Student: The target is a bacterial cytidine deaminase: MTGFLPPGGPWGDGFPEALMAQARHARERAYAPYSRFPVGAALLMEDGTVLWGCNVENASYGLTCCAERNAVGHMVLRGLTHPLAVAVAGPPGEPCFPCGACRQVLSEFNPALLVVVERGESLEVVSLEELLPRSFGPRDLESSR

The starting minibinder is: QPPSLRQFEIAFYAFAQIIDNAKKKGSKELKDWKRRFRKLVKRIKEVRGEEAVDDDEVKAILA

Here is the predicted structure of the unmutated complex.
């Protein structure tokens, strides 16, 4: 595989671009009639499997399920627990980072998880550990194991 | 069905990035990440053949 992920070609690909393309497709499936803000997530597993999630809104906002959490549900249903990366696609070009709750859910399985978001016409790759600690303050600390 | 070549490529380079991050941070998990990466490489070779993986690149990532 000398050209595993060829640099800068017409396919626009590295692992971040390929994973984000999956997240964008998942976004097309979202149920977001209230916010008009569809979100898709693509969760890359250690074995190469990619699992999708999309947000599912509810008129009762507390019942809304985020894309990342739905992707984790699919992961666990498939018997997989070793994610490597998640791409999150929100409004085109805008970074859509996991919120604090989703960050905690993802961190349960891989605190070093790579997070891929859009930034303009580029992608940004950061680890969950770097996204830290915009947490909910003491409550986030209390929910730690 | 086995992962496609594209899926393996994505996982390969995601592992490479995680290992690089772990090296830079002096993570105690680095040894485990390297072990899991070697498992992926073995799987790629089993499914797609020995020529599907550049051994020099693997050595550089594991260094």
């Amino acid at each position: 595989m000398t050209g595993f992920l060829p640099p800068g070609g017409p396919w626009g690909d590295g692992f971040p671009e390929a994973l984000m393309a999956q997240a964008r497709h998942a976004r097309e499936r979202a149920y977001a009639p209230y916010s008009r803000f569809p979100v898709g997530a693509a969760l890359l597993m250690e074995d190469g499997t990619v699992l999708w999630g999309c947000n599912v809104e509810n008129a009762s906002y507390g019942l809304t399920c985020c894309a990342e959490r739905n992707a984790v549900g699919h992961m666990v249903l498939r018997g997989l627990t070793h994610p490597l990366a998640v791409a999150v696609a929100g409004p085109p070009g805008e970074p859509c980072f996991p919120c604090g709750a989703c960050r905690q859910v993802l961190s349960e399985f891989n605190p070093a998880l790579l997070v891929v978001v859009e930034r303009g016409e580029s992608l940004e790759v950061v680890s969950l550990e770097e996204l830290l600690p915009r947490s909910f303050g003491p409550r986030d600390l209390e929910s730690s194991r | 069905q086995p992962p496609s070549l594209r899926q393996f490529e994505i996982a390969f380079y995601a592992f490479a990035q995680i290992i690089d991050n772990a090296k830079k941070k002096g993570s105690k998990e680095l040894k485990d990440w390297k072990r899991r990466f070697r498992k992926l490489v073995k799987r790629i070779k089993e499914v797609r053949g020995e020529e599907a993986v550049d051994d020099d690149e693997v050595k550089a990532i594991l260094a």

Every structure and effect we discuss is computed rather than measured.

Binder Arg36 lies against target Glu46 and forms a salt bridge with it. Could R36L cost the binder some of its grip?

Tutor: Yes, the predicted grip loosens greatly, so we keep the starting design. Leu36 rests on target His82 instead. Binder Arg43 pairs with target Asp47 and binder Leu40 touches it, but these apparently cannot make up for the lost salt bridge.

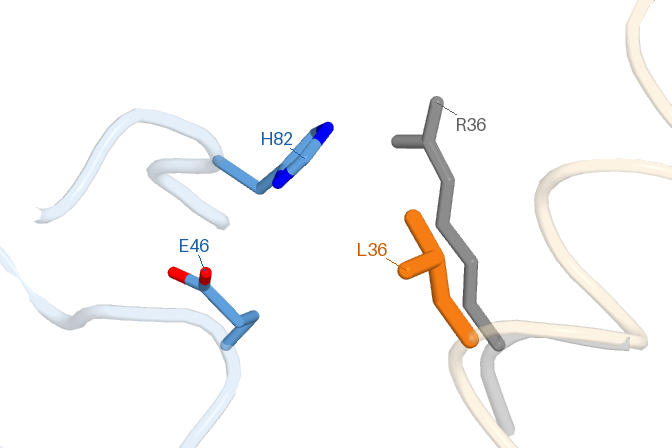
R36L near target Glu46 and His82, with the old side chain gray, the new one orange and target residues blue. Here and below, any dashes link polar atoms that lie close in one sampled model; some don't hold up in repeat predictions, and the text doesn't count them.

Student: Binder Phe8 grazes target Asp47. Would F8Y/R36H, which also replaces the arginine paired with Glu46, hurt how the binder sticks?

Tutor: Yes, it's predicted to hurt badly, and we drop it. The variant has no reliable placement on the target. Histidine is shorter than arginine and mostly uncharged, which may matter, but either substitution could contribute.

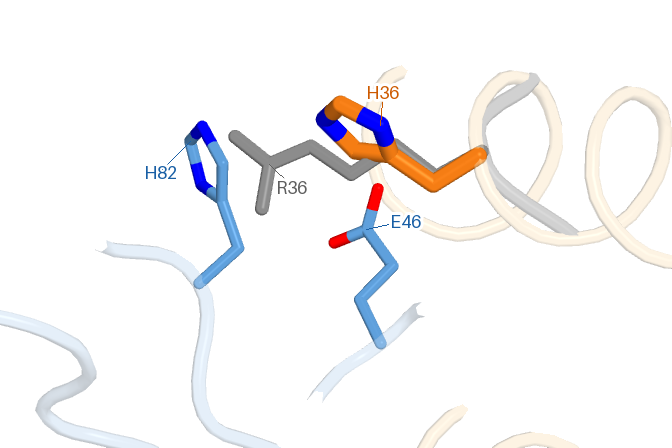
R36H overlaid on the earlier design's pose, near target Glu46 and His82.

Student: Binder Arg6 brushes target Asp13, Gly14 and Ala18, while Asp54, in a binder loop, makes no lasting contact. What is the expected effect of R6E/D54N?

Tutor: It is expected to enhance binding, and it becomes the working design. Glu6 only brushes Ala18 and Asn54 stays clear, but binder Ala16 and Ile61 now meet target Trp11. That added nonpolar packing may explain the gain, though neither substitution can be credited alone.

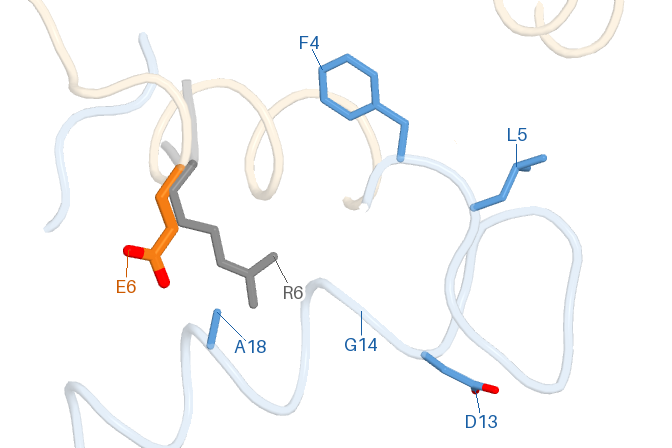
R6E with target Phe4, Leu5, Asp13, Gly14 and Ala18.

Student: Binder Phe15 sits against target Glu46 and Leu84, and Phe8 skims Asp47. Suppose F8K/F15Y were introduced. What would happen to binding?

Tutor: It would probably weaken, so we leave it. Tyr15 keeps both neighbors, and Lys8 only skims target Asp47 and Gly48. Binder Trp33 gains target Leu84, but Arg36 loses its packing against Glu46, and binder Glu9 leaves target Phe4. The new hydroxyl might disturb the Glu46 site, though the lysine could equally be responsible.

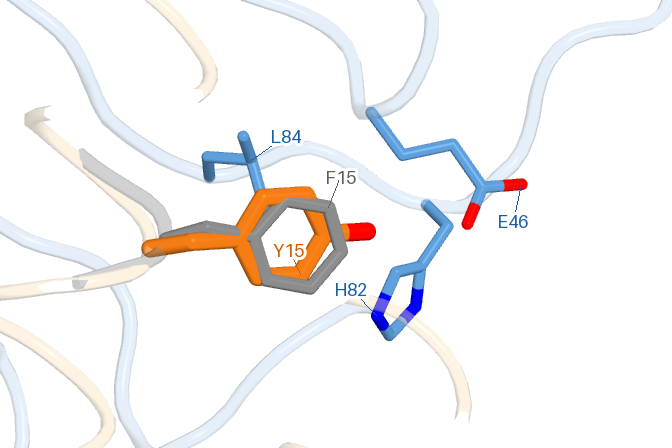
F15Y beside target Glu46, His82 and Leu84.

Student: Binder Phe15 and Arg36 both touch target Glu46. How does F15L/R36E look for binding?

Tutor: Poor; predicted binding deteriorates sharply, with no dependable pose, and we discard it. Glu36 would put a negative charge beside Glu46, and leucine offers less surface than phenylalanine. Both are plausible causes.

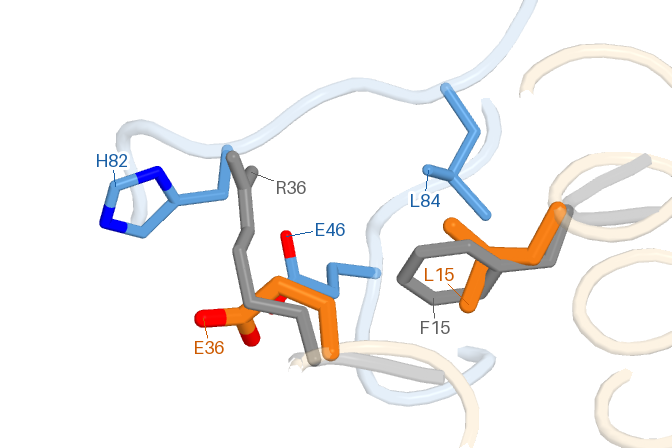
F15L/R36E overlaid on the earlier design's pose, near target Glu46, His82 and Leu84.

Student: Ile10, on the binder's first helix, nestles against target Phe15, Ala18 and Leu44. Does I10M improve affinity?

Tutor: Yes, predicted affinity improves, and I10M joins the working design. Met10 keeps those partners and also reaches target Leu19, although binder Glu9 loses target Phe4. The longer, flexible side chain probably fills this hydrophobic patch better than branched isoleucine.

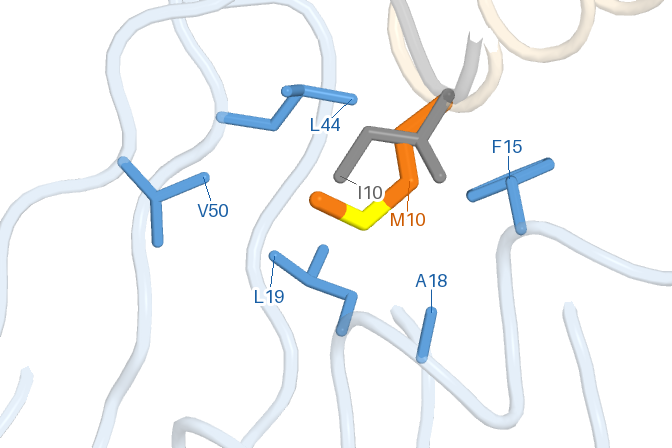
I10M among target Phe15, Ala18, Leu19, Leu44 and Val50.

Student: Binder Phe15 rests on target Glu46 and Leu84, and loop residue Glu51 has no regular partner. Could F15W/E51D cost some grip?

Tutor: No, the modelled grip stays about as before, and the working design stands. Trp15 keeps both contacts and hydrogen-bonds to the backbone of Glu46, while Asp51 stays unengaged. A larger ring seems to fit, but the new bond and some shifts in nearby packing bring no net gain.

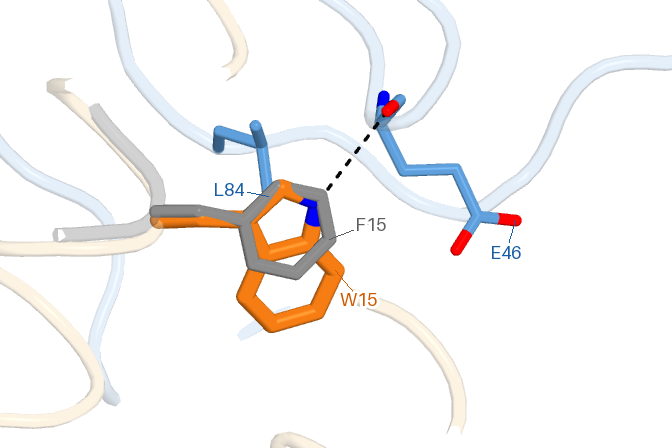
F15W against target Glu46 and Leu84.

Student: Binder Tyr13 now leans on target Trp11, and Arg36 still pairs with Glu46. Would Y13M/R36Y hurt sticking?

Tutor: Yes, it's predicted to hurt severely, so neither is kept. No trustworthy pose emerges. The variant gives up both an aromatic contact and the salt bridge, and their costs cannot be separated.

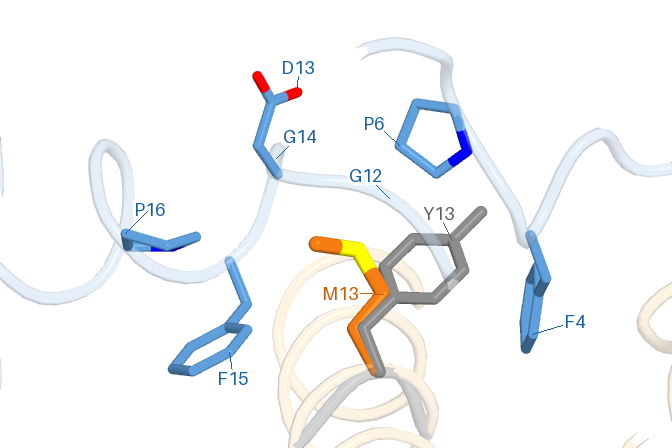
Y13M overlaid on the earlier design's pose, near target Phe4, Pro6 and Gly12 through Pro16.

Student: On the binder's second helix, Leu40 just reaches target Glu46 and Ile44 has no stable contact. What should L40Q/I44L do?

Tutor: It is expected to diminish binding, and we set it aside. Leu44 remains away from the target, yet Gln40 packs against Glu46 and binder Arg36 hydrogen-bonds to target His82. These contacts don't explain the decline.

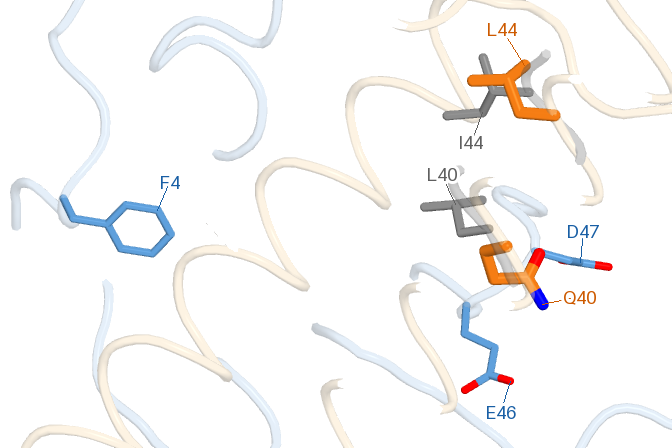
L40Q/I44L with target Phe4, Glu46 and Asp47.

Student: Ala60, on the binder's third helix, touches target Trp11. Suppose we introduce A60V?

Tutor: Probably little change in binding, so alanine stays. Val60 has no consistent target contact, which suggests this touch on Trp11 contributes little.

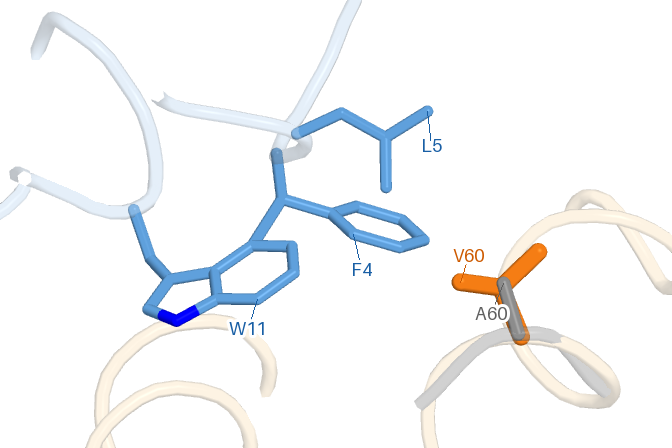
A60V near target Phe4, Leu5 and Trp11.

Student: Binder Phe12 makes no lasting contact in the working design. How does F12Y look?

Tutor: Unremarkable, with predicted binding about unchanged, and we don't adopt it. Tyr12 finds no partner either, so its hydroxyl presumably has little to offer.

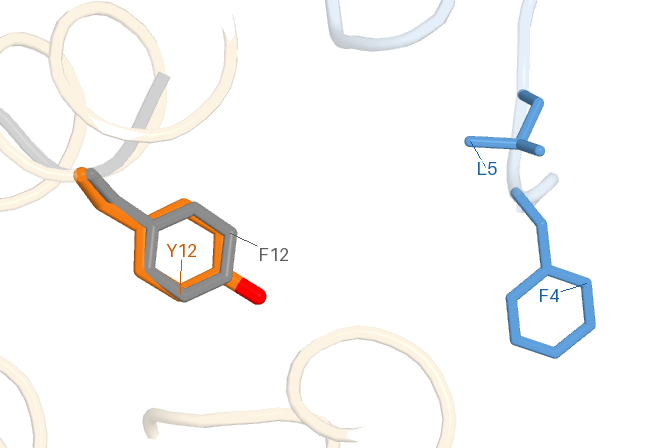
F12Y near target Phe4 and Leu5.

Student: Binder Trp33 lies against target Asn110. Does W33T improve affinity?

Tutor: No, computed affinity is roughly steady, and we retain tryptophan. Thr33 loses the contact, while binder Arg36 picks up target His82 and binder Leu40 picks up target Asp47. The big ring appears dispensable, or these shifts compensate.

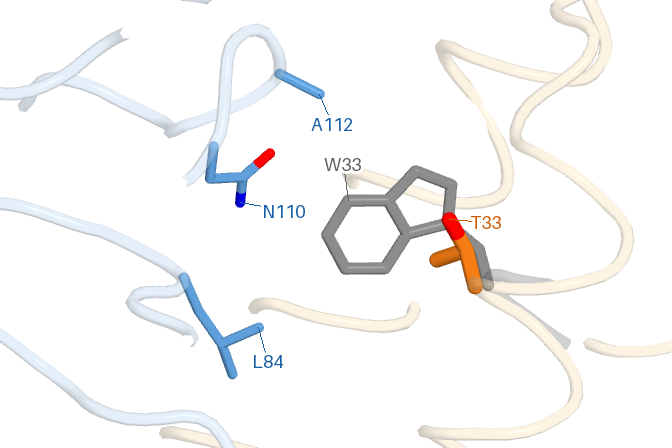
W33T near target Leu84, Asn110 and Ala112.

Student: Binder Leu5 has no persistent target partner. Could L5A cost some grip?

Tutor: No, the predicted grip holds about level, and the working design stays. Ala5 is also unengaged, so trimming the side chain probably removes little from the interface.

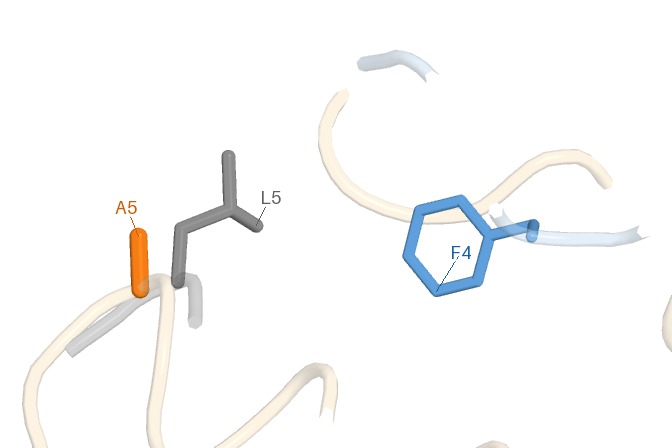
L5A near target Phe4.

Student: Binder Ala14 tucks against target Phe15 and Leu84. Would A14H hurt sticking?

Tutor: Yes, it's predicted to hurt, so we keep alanine. His14 touches target Phe15, Leu19, Leu44, Ala85 and Leu114, but no longer Leu84, and binder Met10 loses target Phe15. A bulky, polar ring probably crowds this hydrophobic site, despite reaching more neighbors.

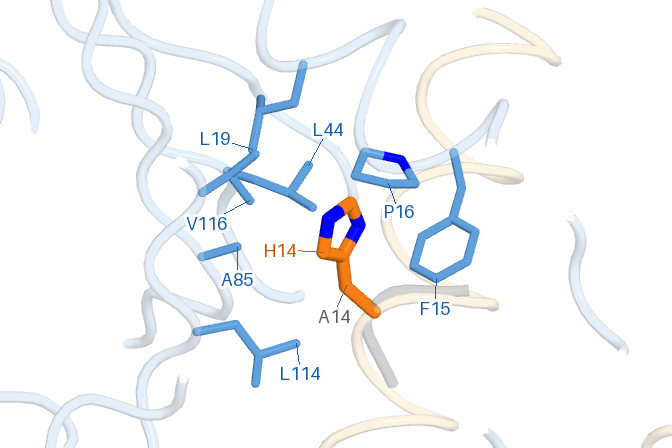
A14H among target Phe15, Pro16, Leu19, Leu44, Ala85, Leu114 and Val116.

Student: Binder Arg36 has its salt bridge to target Glu46, and loop residue Ala52 has no steady contact. What do you expect from R36H/A52L?

Tutor: It is expected to diminish binding, and it isn't carried forward. His36 packs against Glu46 and hydrogen-bonds to it, while Leu52 stays clear. A hydrogen bond is likely a weaker substitute for the charge pair. That fits the decline in every variant lacking Arg36, though only R36L isolates the position.

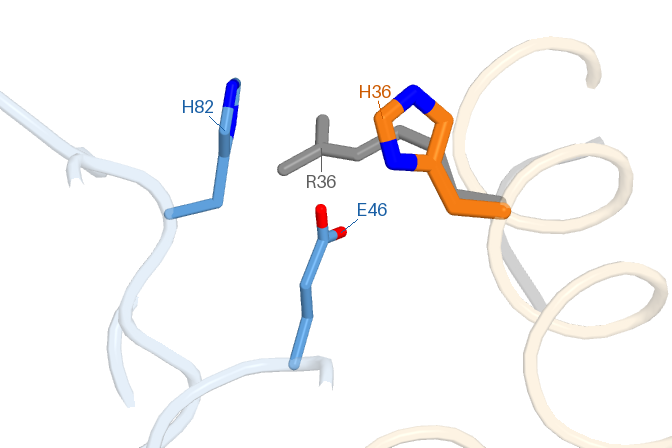
R36H beside target Glu46 and His82.

Student: Glu57, on the binder's third helix, has no regular contact. What would E57V do to binding?

Tutor: Probably little at all, so glutamate stays. Val57 settles against target Trp11, but more packing on that ring apparently adds little.

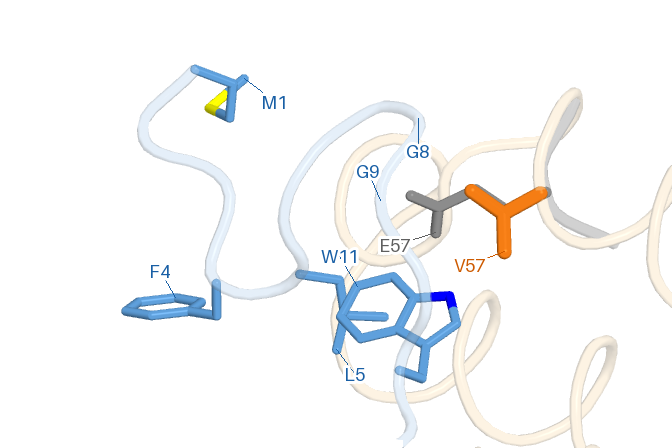
E57V near target Met1, Phe4, Leu5, Gly8, Gly9 and Trp11.

Student: Which design comes out best overall?

Tutor: The one carrying R6E/I10M/D54N, predicted to bind far better than the start and with a confidently modelled interface: QPPSLEQFEMAFYAFAQIIDNAKKKGSKELKDWKRRFRKLVKRIKEVRGEEAVNDDEVKAILA

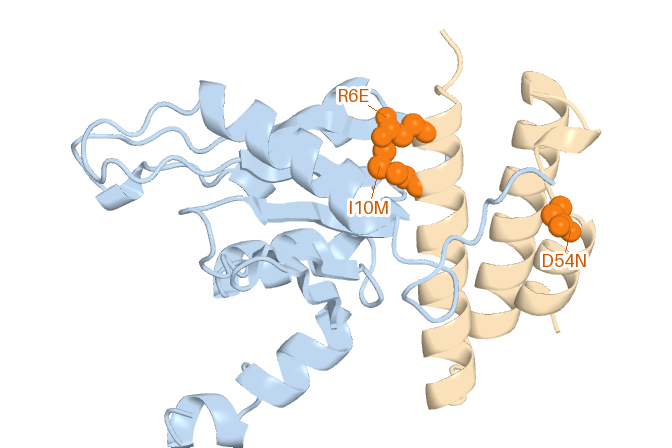
The final complex, with the target pale blue, the binder pale orange and side chains that differ from the start as orange spheres.

Student: What does this target want from a binder?

Tutor: The predictions favor a nonpolar face on the binder's first helix, supported by a charge pair on its second. They prefer methionine at binder position 10, against target Phe15, Ala18, Leu19 and Leu44, with small Ala14 beside it. Position 15 suits phenylalanine or tryptophan against target Glu46 and Leu84. Above all, they favor keeping Arg36 paired with Glu46.

Binder Gln17 and Ile18 cover target Leu114, Lys25 pairs with target Glu129, and Tyr13, Ala16 and Ile61 meet target Trp11, though none of these is tested alone. Binder positions 5, 12, 33, 57 and 60 tolerate the substitutions tried. The predictions argue against losing the positive charge at 36, placing a bulky polar residue at 14, or assuming that more contacts mean tighter binding.